Researcher: The target is an SPX domain-containing protein from Chloriridovirus, possibly just one domain of it, and the site is a mostly helical surface. The binder is a nanobody, numbered sequentially along its chain.

Target: MNNSSYKKDSLFFTYSLNPNFIEENELESKLDMLYHKYEQLQLLYYSMYIESFSNLDLSDRSITYIHLYNNFKCVCRLLNQIKNLVNTNQKTPMLGVNEIKLLIGYSDIKNFLDKNDLYPIIESNYS

Starting nanobody: EVQLVESGGGVVQPGGSLRLSCVASRIIPRLELVAWYRQTPGNQRDWLATIGLEDIKMYADSVKGRFTVSRDNAKNTVYLQMNSLRPEDTALYYCRDLKNGYWGQGTLVTVSS

The predicted pose of the binder on its target:
Amino acid sequence: MNNSSYKKDSLFFTYSLNPNFIEENELESKLDMLYHKYEQLQLLYYSMYIESFSNLDLSDRSITYIHLYNNFKCVCRLLNQIKNLVNTNQKTPMLGVNEIKLLIGYSDIKNFLDKNDLYPIIESNYS
Amino acid sequence: EVQLVESGGGVVQPGGSLRLSCVASRIIPRLELVAWYRQTPGNQRDWLATIGLEDIKMYADSVKGRFTVSRDNAKNTVYLQMNSLRPEDTALYYCRDLKNGYWGQGTLVTVSS
Repeated sequence: MNNSSYKKDSLFFTYSLNPNFIEENELESKLDMLYHKYEQLQLLYYSMYIESFSNLDLSDRSITYIHLYNNFKCVCRLLNQIKNLVNTNQKTPMLGVNEIKLLIGYSDIKNFLDKNDLYPIIESNYS
Repeated sequence: EVQLVESGGGVVQPGGSLRLSCVASRIIPRLELVAWYRQTPGNQRDWLATIGLEDIKMYADSVKGRFTVSRDNAKNTVYLQMNSLRPEDTALYYCRDLKNGYWGQGTLVTVSS
């Protein structure tokens, strides 16, 4: 089924009978919404960085823009890692302390992680 | 073939207002990240404002407080509201789909001194 979750697309009525599976789909959907937001921010600050070389209003802000671009690029990568960890189909490394510190610097991401109790899934003292 | 169409330009007195529209064709099913620029003859295009999805908006210092961007997703349209217009705002105004790199053809704004 091309329109269904890759992991659970064999039978549609199975989704409605499994409350935990329904919650996983809502979790993945919320992760996709966060990813899309931060992808938009990544594109925005890259475009502003490019503009800073030809626009006098922006010329003194180029370092700030490329820094923000790099941070949002990293946020997008980390949100994808969390999505893979949540789905359990991927064996990806857990997030490190500095990566989690980056994510929780954004209040909507922190609230999402807190609300869904995702720290046990994404944190590791192992690496 | 045209992917973006600006409209709403015209002649206005100093202190006046105009609202520009940027309408996407079917080739762009949803405008996501759109920027407004203006250009005077012999100069590079100057960035004015950018609007993304949700509440993402940015403005150049030169227009902050006077210009406002907004969107109507049902019409696949982005707007630039220009208030307190000055003669130096006279320019050809463009919108750009930053995700796909498309430019509009421009709409002329003239603020007569």

How do they meet?

Modeller: The nanobody's Leu33, Thr50, Ile56, Met58 and Trp47 cover a hydrophobic stretch including the target's Leu41, Leu43, Leu44, Tyr45 and Met48. Its Tyr37 hydrogen-bonds to target Glu51, and its Asp61 forms a salt bridge with target Arg61. All structures and outcomes here are computed, with nothing measured in a lab.

Researcher: What does E54D+L98M do to the nanobody?

Modeller: Predicted binding is weaker, and the mutant has no reliable placement. Binder Glu54 has no lasting contact to lose, while Leu98 in CDR3 rests against target Ser47. Flexible methionine may fit there less well, but the mutations cannot be separated.

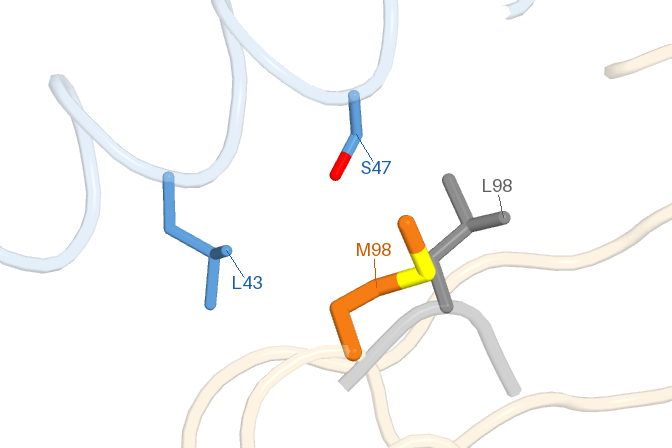
L98M near target Leu43 and Ser47, with the old side chain gray, the new one orange and target residues blue. Only one of the repeated predictions is pictured each time, with dashes for its possible hydrogen bonds; the description keeps to bonds found in a majority of the models.

Researcher: And L33M+R96N?

Modeller: This pair is predicted to impair binding, leaving the docking uncertain. Leu33 in CDR1 lies against target Leu43 and Leu44, and methionine may match them less snugly. Binder Arg96 has no stable contact in the starting design.

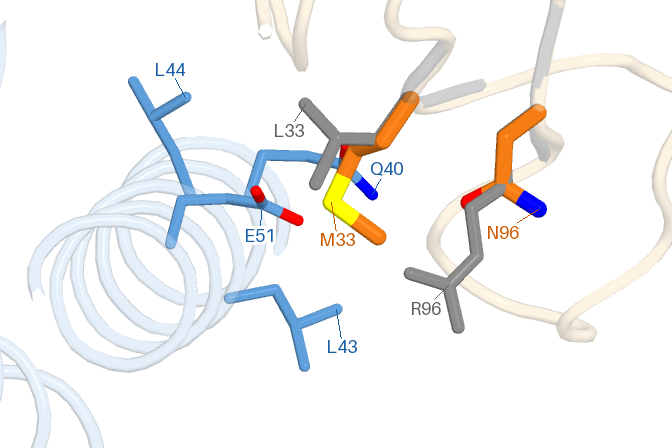
L33M+R96N overlaid on the earlier pose, with target Gln40, Leu43, Leu44 and Glu51.

Researcher: What about E32S+E54D+R96N?

Modeller: It is predicted to diminish binding, with no dependable pose. Glu32 in CDR1 only grazes target His36 and Gln40, and the other replaced residues make no lasting contact, so the contacts do not explain the loss.

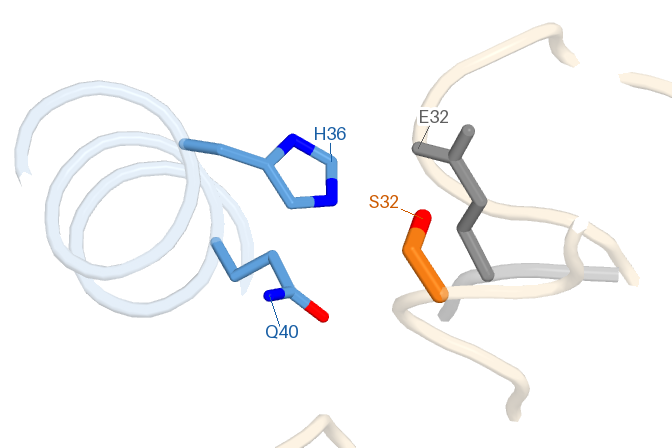
E32S beside target His36 and Gln40.

Researcher: How does Y59F+L98V fare?

Modeller: Predicted binding is stronger, making this the best design so far. Binder position 59 has no regular contact with either ring. The smaller Val98 only brushes target Leu43 and Ser47, while its neighbour Lys99 now leans on Leu43. Lysine's long hydrocarbon stem suits a leucine, which may account for the gain.

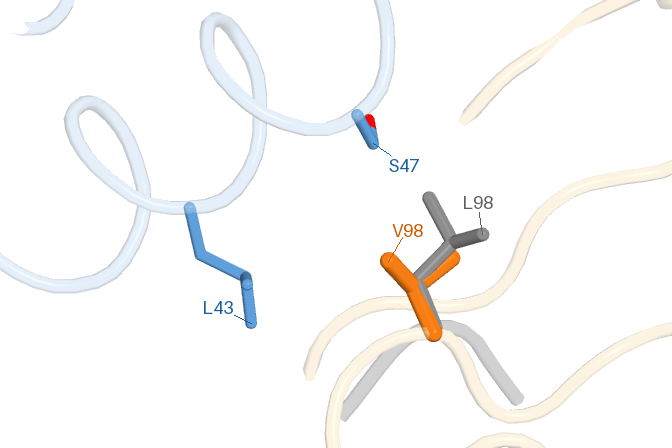
L98V beside target Leu43 and Ser47.

Researcher: Building on that, E32S+T50V+M58V?

Modeller: Predicted binding is much weaker, and no convincing complex emerges. In CDR2, Thr50 meets target Leu44, and Met58 reaches target Tyr45 and Met48. Valine is probably too short to replace that methionine, though the other mutations may contribute.

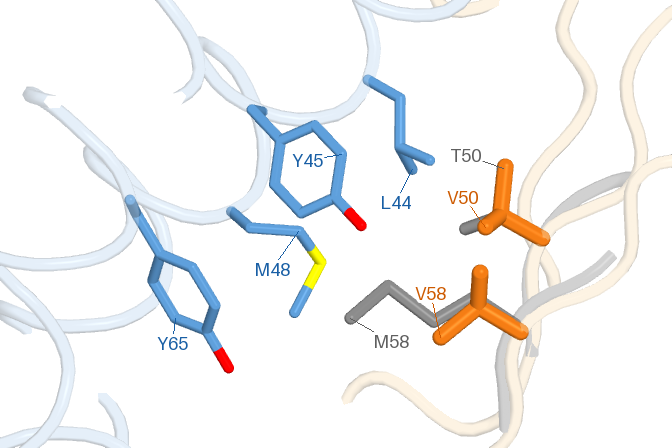
M58V+T50V overlaid on the earlier pose, with target Leu44, Tyr45, Met48 and Tyr65.

Researcher: And E32T+T50I+V98N?

Modeller: That is predicted to impair binding severely, and the placement becomes unreliable. Isoleucine at binder position 50 may crowd target Leu44, while Asn98 would bring a polar amide near target Leu43. Losing binder Glu32's faint contacts could matter too.

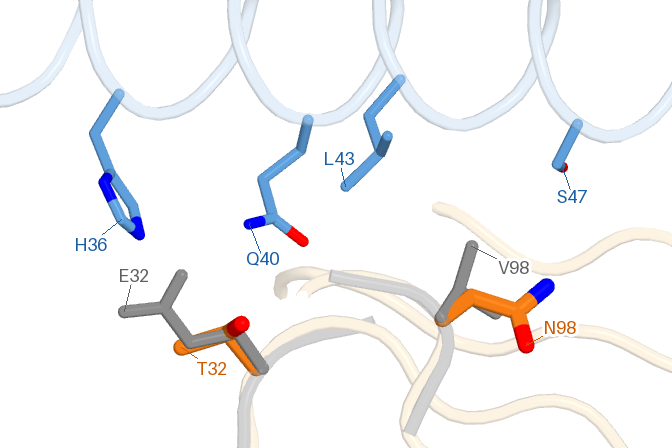
E32T+V98N overlaid on the earlier pose, with target His36, Gln40, Leu43 and Ser47.

Researcher: What happens with G52L+L53N+I56N, all in CDR2?

Modeller: They are predicted to boost binding, and the mutant becomes the best design so far. Binder Gly52 hardly reaches target Gln40, whereas Leu52 nestles against Gln40, Leu41 and Leu44. Binder Asn53 gives up light contacts with target His36 and Gln40, and position 56 shifts from target Gln40 and Leu41 to Leu44. Filling the space beside glycine plausibly outweighs two costs: binder Thr50 loosens from target Leu44, and binder Asp61 approaches the like-charged target Asp57.

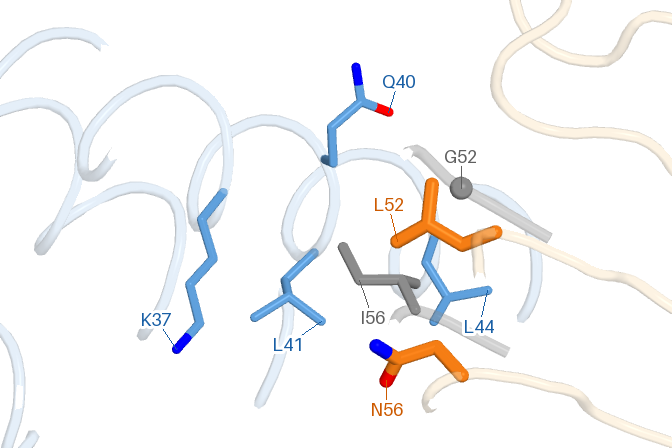
I56N+G52L with target Lys37, Gln40, Leu41 and Leu44.

Researcher: From there, T50D+L52I+N56G?

Modeller: Predicted binding is far weaker, without a trustworthy pose. Binder Asp50 would place a charge beside target Leu44 and Met48, where burying it is costly. Ile52 reshapes the binder's new hydrophobic contact, and Gly56 removes a side chain touching target Leu44. Any of these could be responsible.

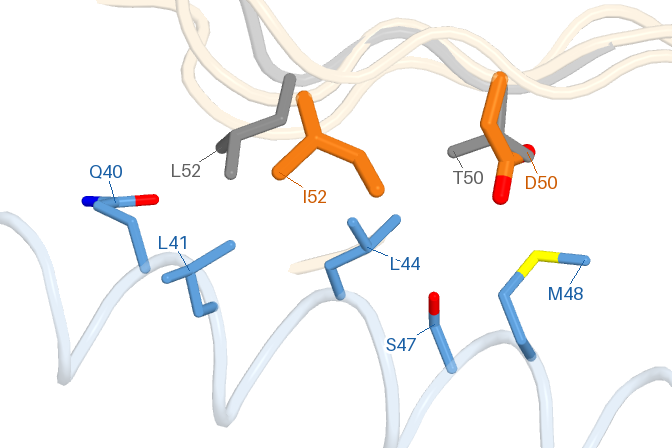
L52I+T50D overlaid on the earlier pose, with target Gln40, Leu41, Leu44, Ser47 and Met48.

Researcher: What about N56L+V98M+K99Q?

Modeller: The set is predicted to diminish binding sharply. Binder Leu56 still meets target Leu44, Met98 skims target Leu43 and Ser47, and Gln99 keeps Leu43 while hydrogen-bonding to target Gln40. Binder Ser62 also gains a backbone hydrogen bond to target Asp57. However, binder Leu52 loses target Leu44, suggesting that added hydrogen bonds do not compensate for disturbed hydrophobic packing.

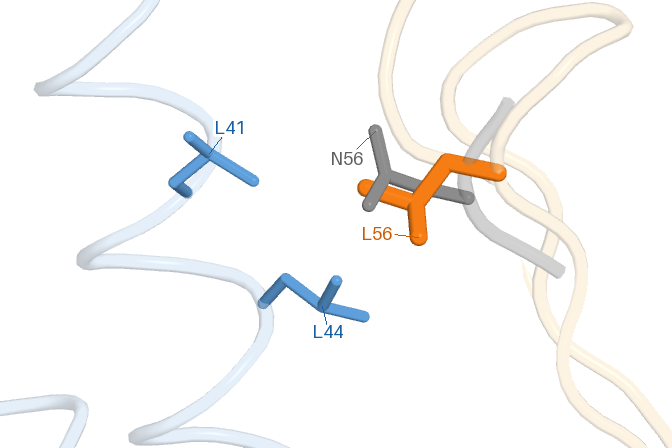
N56L beside target Leu41 and Leu44.

Researcher: And L52E+K99Y?

Modeller: Predicted binding is much weaker, and the binder finds no clear position. Its Glu52 would push a carboxylate against target Leu41 and Leu44, a likely mismatch. Its Tyr99 also substitutes a rigid ring for the flexible chain lying on target Leu43.

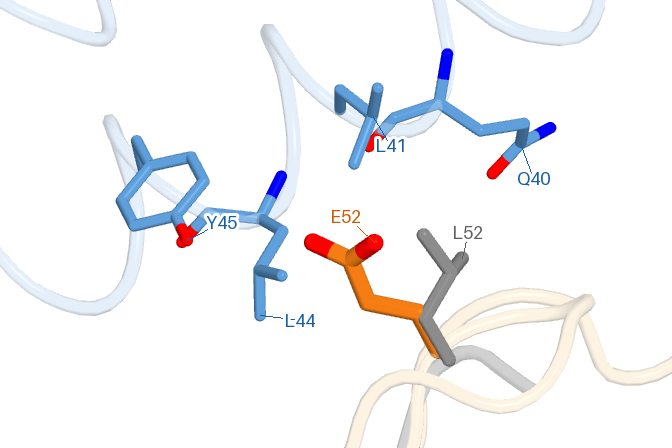
L52E overlaid on the earlier pose, with target Gln40, Leu41, Leu44 and Tyr45.

Researcher: How about T50N+L52F+V98P?

Modeller: These are predicted to impair binding greatly, with the docking unresolved. Binder Phe52 stays hydrophobic but may be too bulky among target Gln40, Leu41 and Leu44. Asn50 adds polarity near target Met48, and Pro98 could distort CDR3.

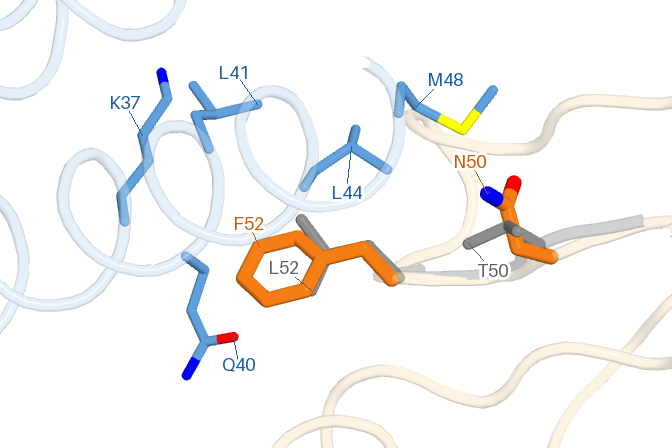
L52F+T50N overlaid on the earlier pose, with target Lys37, Gln40, Leu41, Leu44 and Met48.

Researcher: What does P29S+F59Y+V98L do?

Modeller: It is predicted to improve binding and becomes the best design so far. Two mutations restore starting residues: Leu98 again sits against target Ser47, and Tyr59 lightly touches target Arg61. Position 29 in CDR1 has no persistent contact before or after. The binder's Trp47, Thr50 and Met58 gain packing with target Asn55, Met48 and Tyr65 respectively, while its Trp47 leaves target Glu51 and its Asp61 leaves target Asp57. The reverse swaps at 59 and 98 came with a gain earlier, so their value may depend on the surrounding loops, or Ser29 may act indirectly.

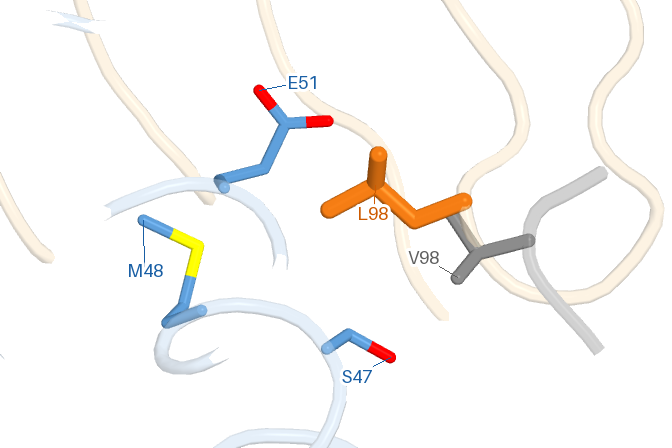
V98L with target Ser47, Met48 and Glu51.

Researcher: On that background, L98I+K99S?

Modeller: Predicted binding is weaker. Binder Ile98 keeps target Ser47, but Ser99 trades packing against target Leu43 for a hydrogen bond to Gln40. Binder Glu32 engages target His36 and Gln40, and Trp47 moves from target Asn55 to Glu51. Meanwhile binder Thr50 and Leu52 lose target Met48 and Leu44 respectively. Again, polar gains seem not to repay hydrophobic losses.

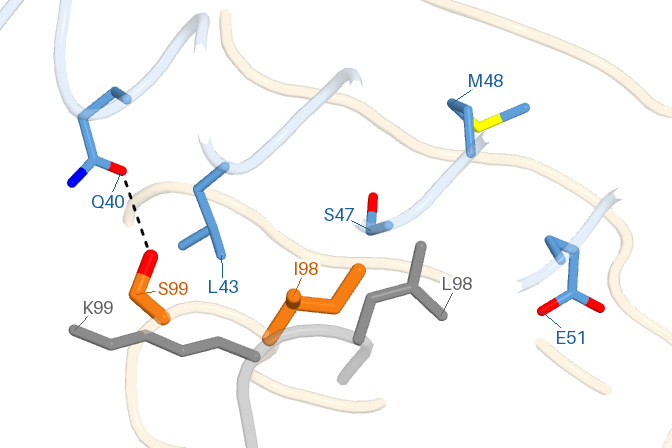
L98I+K99S with target Gln40, Leu43, Ser47, Met48 and Glu51.

Researcher: And L33I+R96L+K99N?

Modeller: This mutant is predicted to diminish binding heavily and has no credible pose. In the best design so far, binder Arg96 forms a salt bridge with target Glu51, which leucine cannot make. Ile33 and Asn99 also alter the binder's cover over target Leu43, so the cause may be shared.

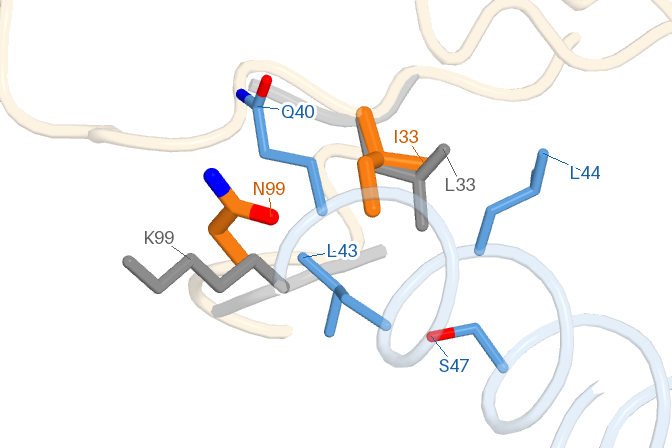
L33I+K99N overlaid on the earlier pose, with target Gln40, Leu43, Leu44 and Ser47.

Researcher: What about L33G+N56S+K99S?

Modeller: Predicted binding is far weaker, and the arrangement is uncertain. Binder Gly33 has no side chain for target Leu43 and Leu44, and Ser99 shortens another partner of Leu43, probably leaving that patch uncovered. Binder Asn56 has only slight contact with target Leu41 and Leu44 to lose.

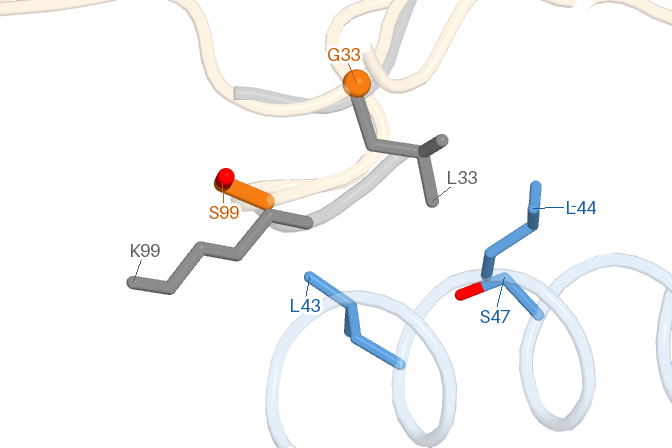
L33G+K99S overlaid on the earlier pose, with target Leu43, Leu44 and Ser47.

Researcher: And L33I+L52I+K99R?

Modeller: Though conservative, these are predicted to impair binding markedly. Binder Ile33 retains target Leu43 and Leu44, and Arg99 retains Leu43. Binder Ile52 keeps target Gln40 and Leu44 but misses Leu41, and binder Ala60 parts from target Asp57. Isoleucine branches closer to the backbone than leucine and may fit less well, though these modest contact changes hardly explain so large a drop.

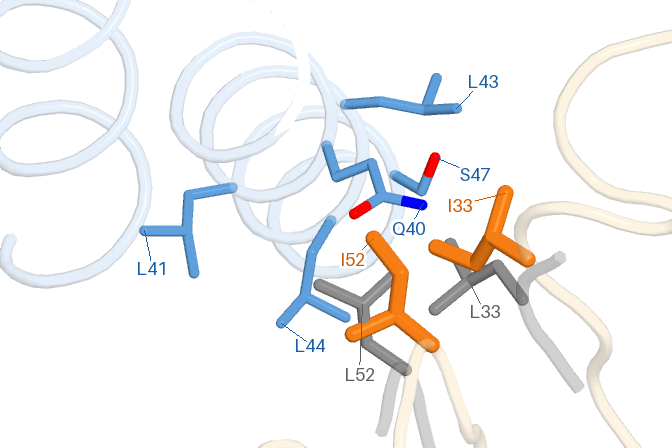
L52I+L33I with target Gln40, Leu41, Leu43, Leu44 and Ser47.

Researcher: Which design is best overall?

Modeller: The one carrying P29S+G52L+L53N+I56N relative to the start. Its predicted binding is much stronger than the starting nanobody's, with moderate confidence in the interface.

Its sequence is: EVQLVESGGGVVQPGGSLRLSCVASRIISRLELVAWYRQTPGNQRDWLATILNEDNKMYADSVKGRFTVSRDNAKNTVYLQMNSLRPEDTALYYCRDLKNGYWGQGTLVTVSS

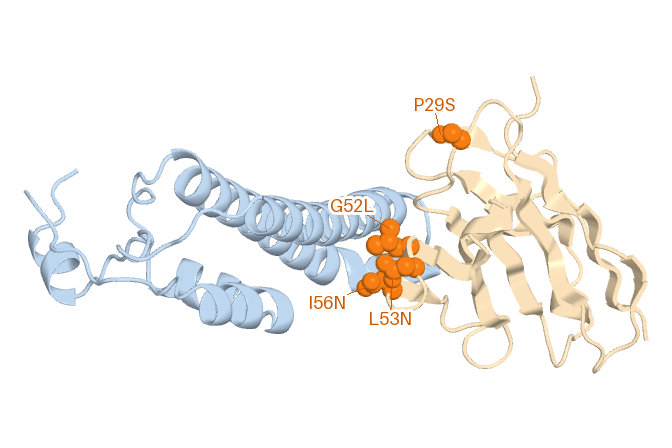
The whole final complex, with the target pale blue, the binder pale orange and side chains that differ from the start as orange spheres.

Researcher: So what does this target want from a binder?

Modeller: The predictions favor close hydrophobic cover of its helical face. That means binder leucines at 33, against target Leu43 and Leu44, and at 52, against target Gln40, Leu41 and Leu44. Binder Met58 spans target Leu44, Tyr45, Met48 and Tyr65, while Trp47 and the small Thr50 also cover target Met48. In CDR3, they favor leucine at 98 by target Ser47, with valine workable in some settings, and Lys99 along target Leu43. Polar partners complete the site: binder Tyr37 and Arg96 for target Glu51, and binder Asp61 for target Arg61.

They disfavor charge or extra bulk at binder positions 50 and 52, shorter side chains at 33, 58 and 99, and hydrogen bonds gained at the expense of hydrophobic packing. Even leucine-to-isoleucine swaps deserve caution. Because every mutant combines mutations, each preference for a single position remains an inference.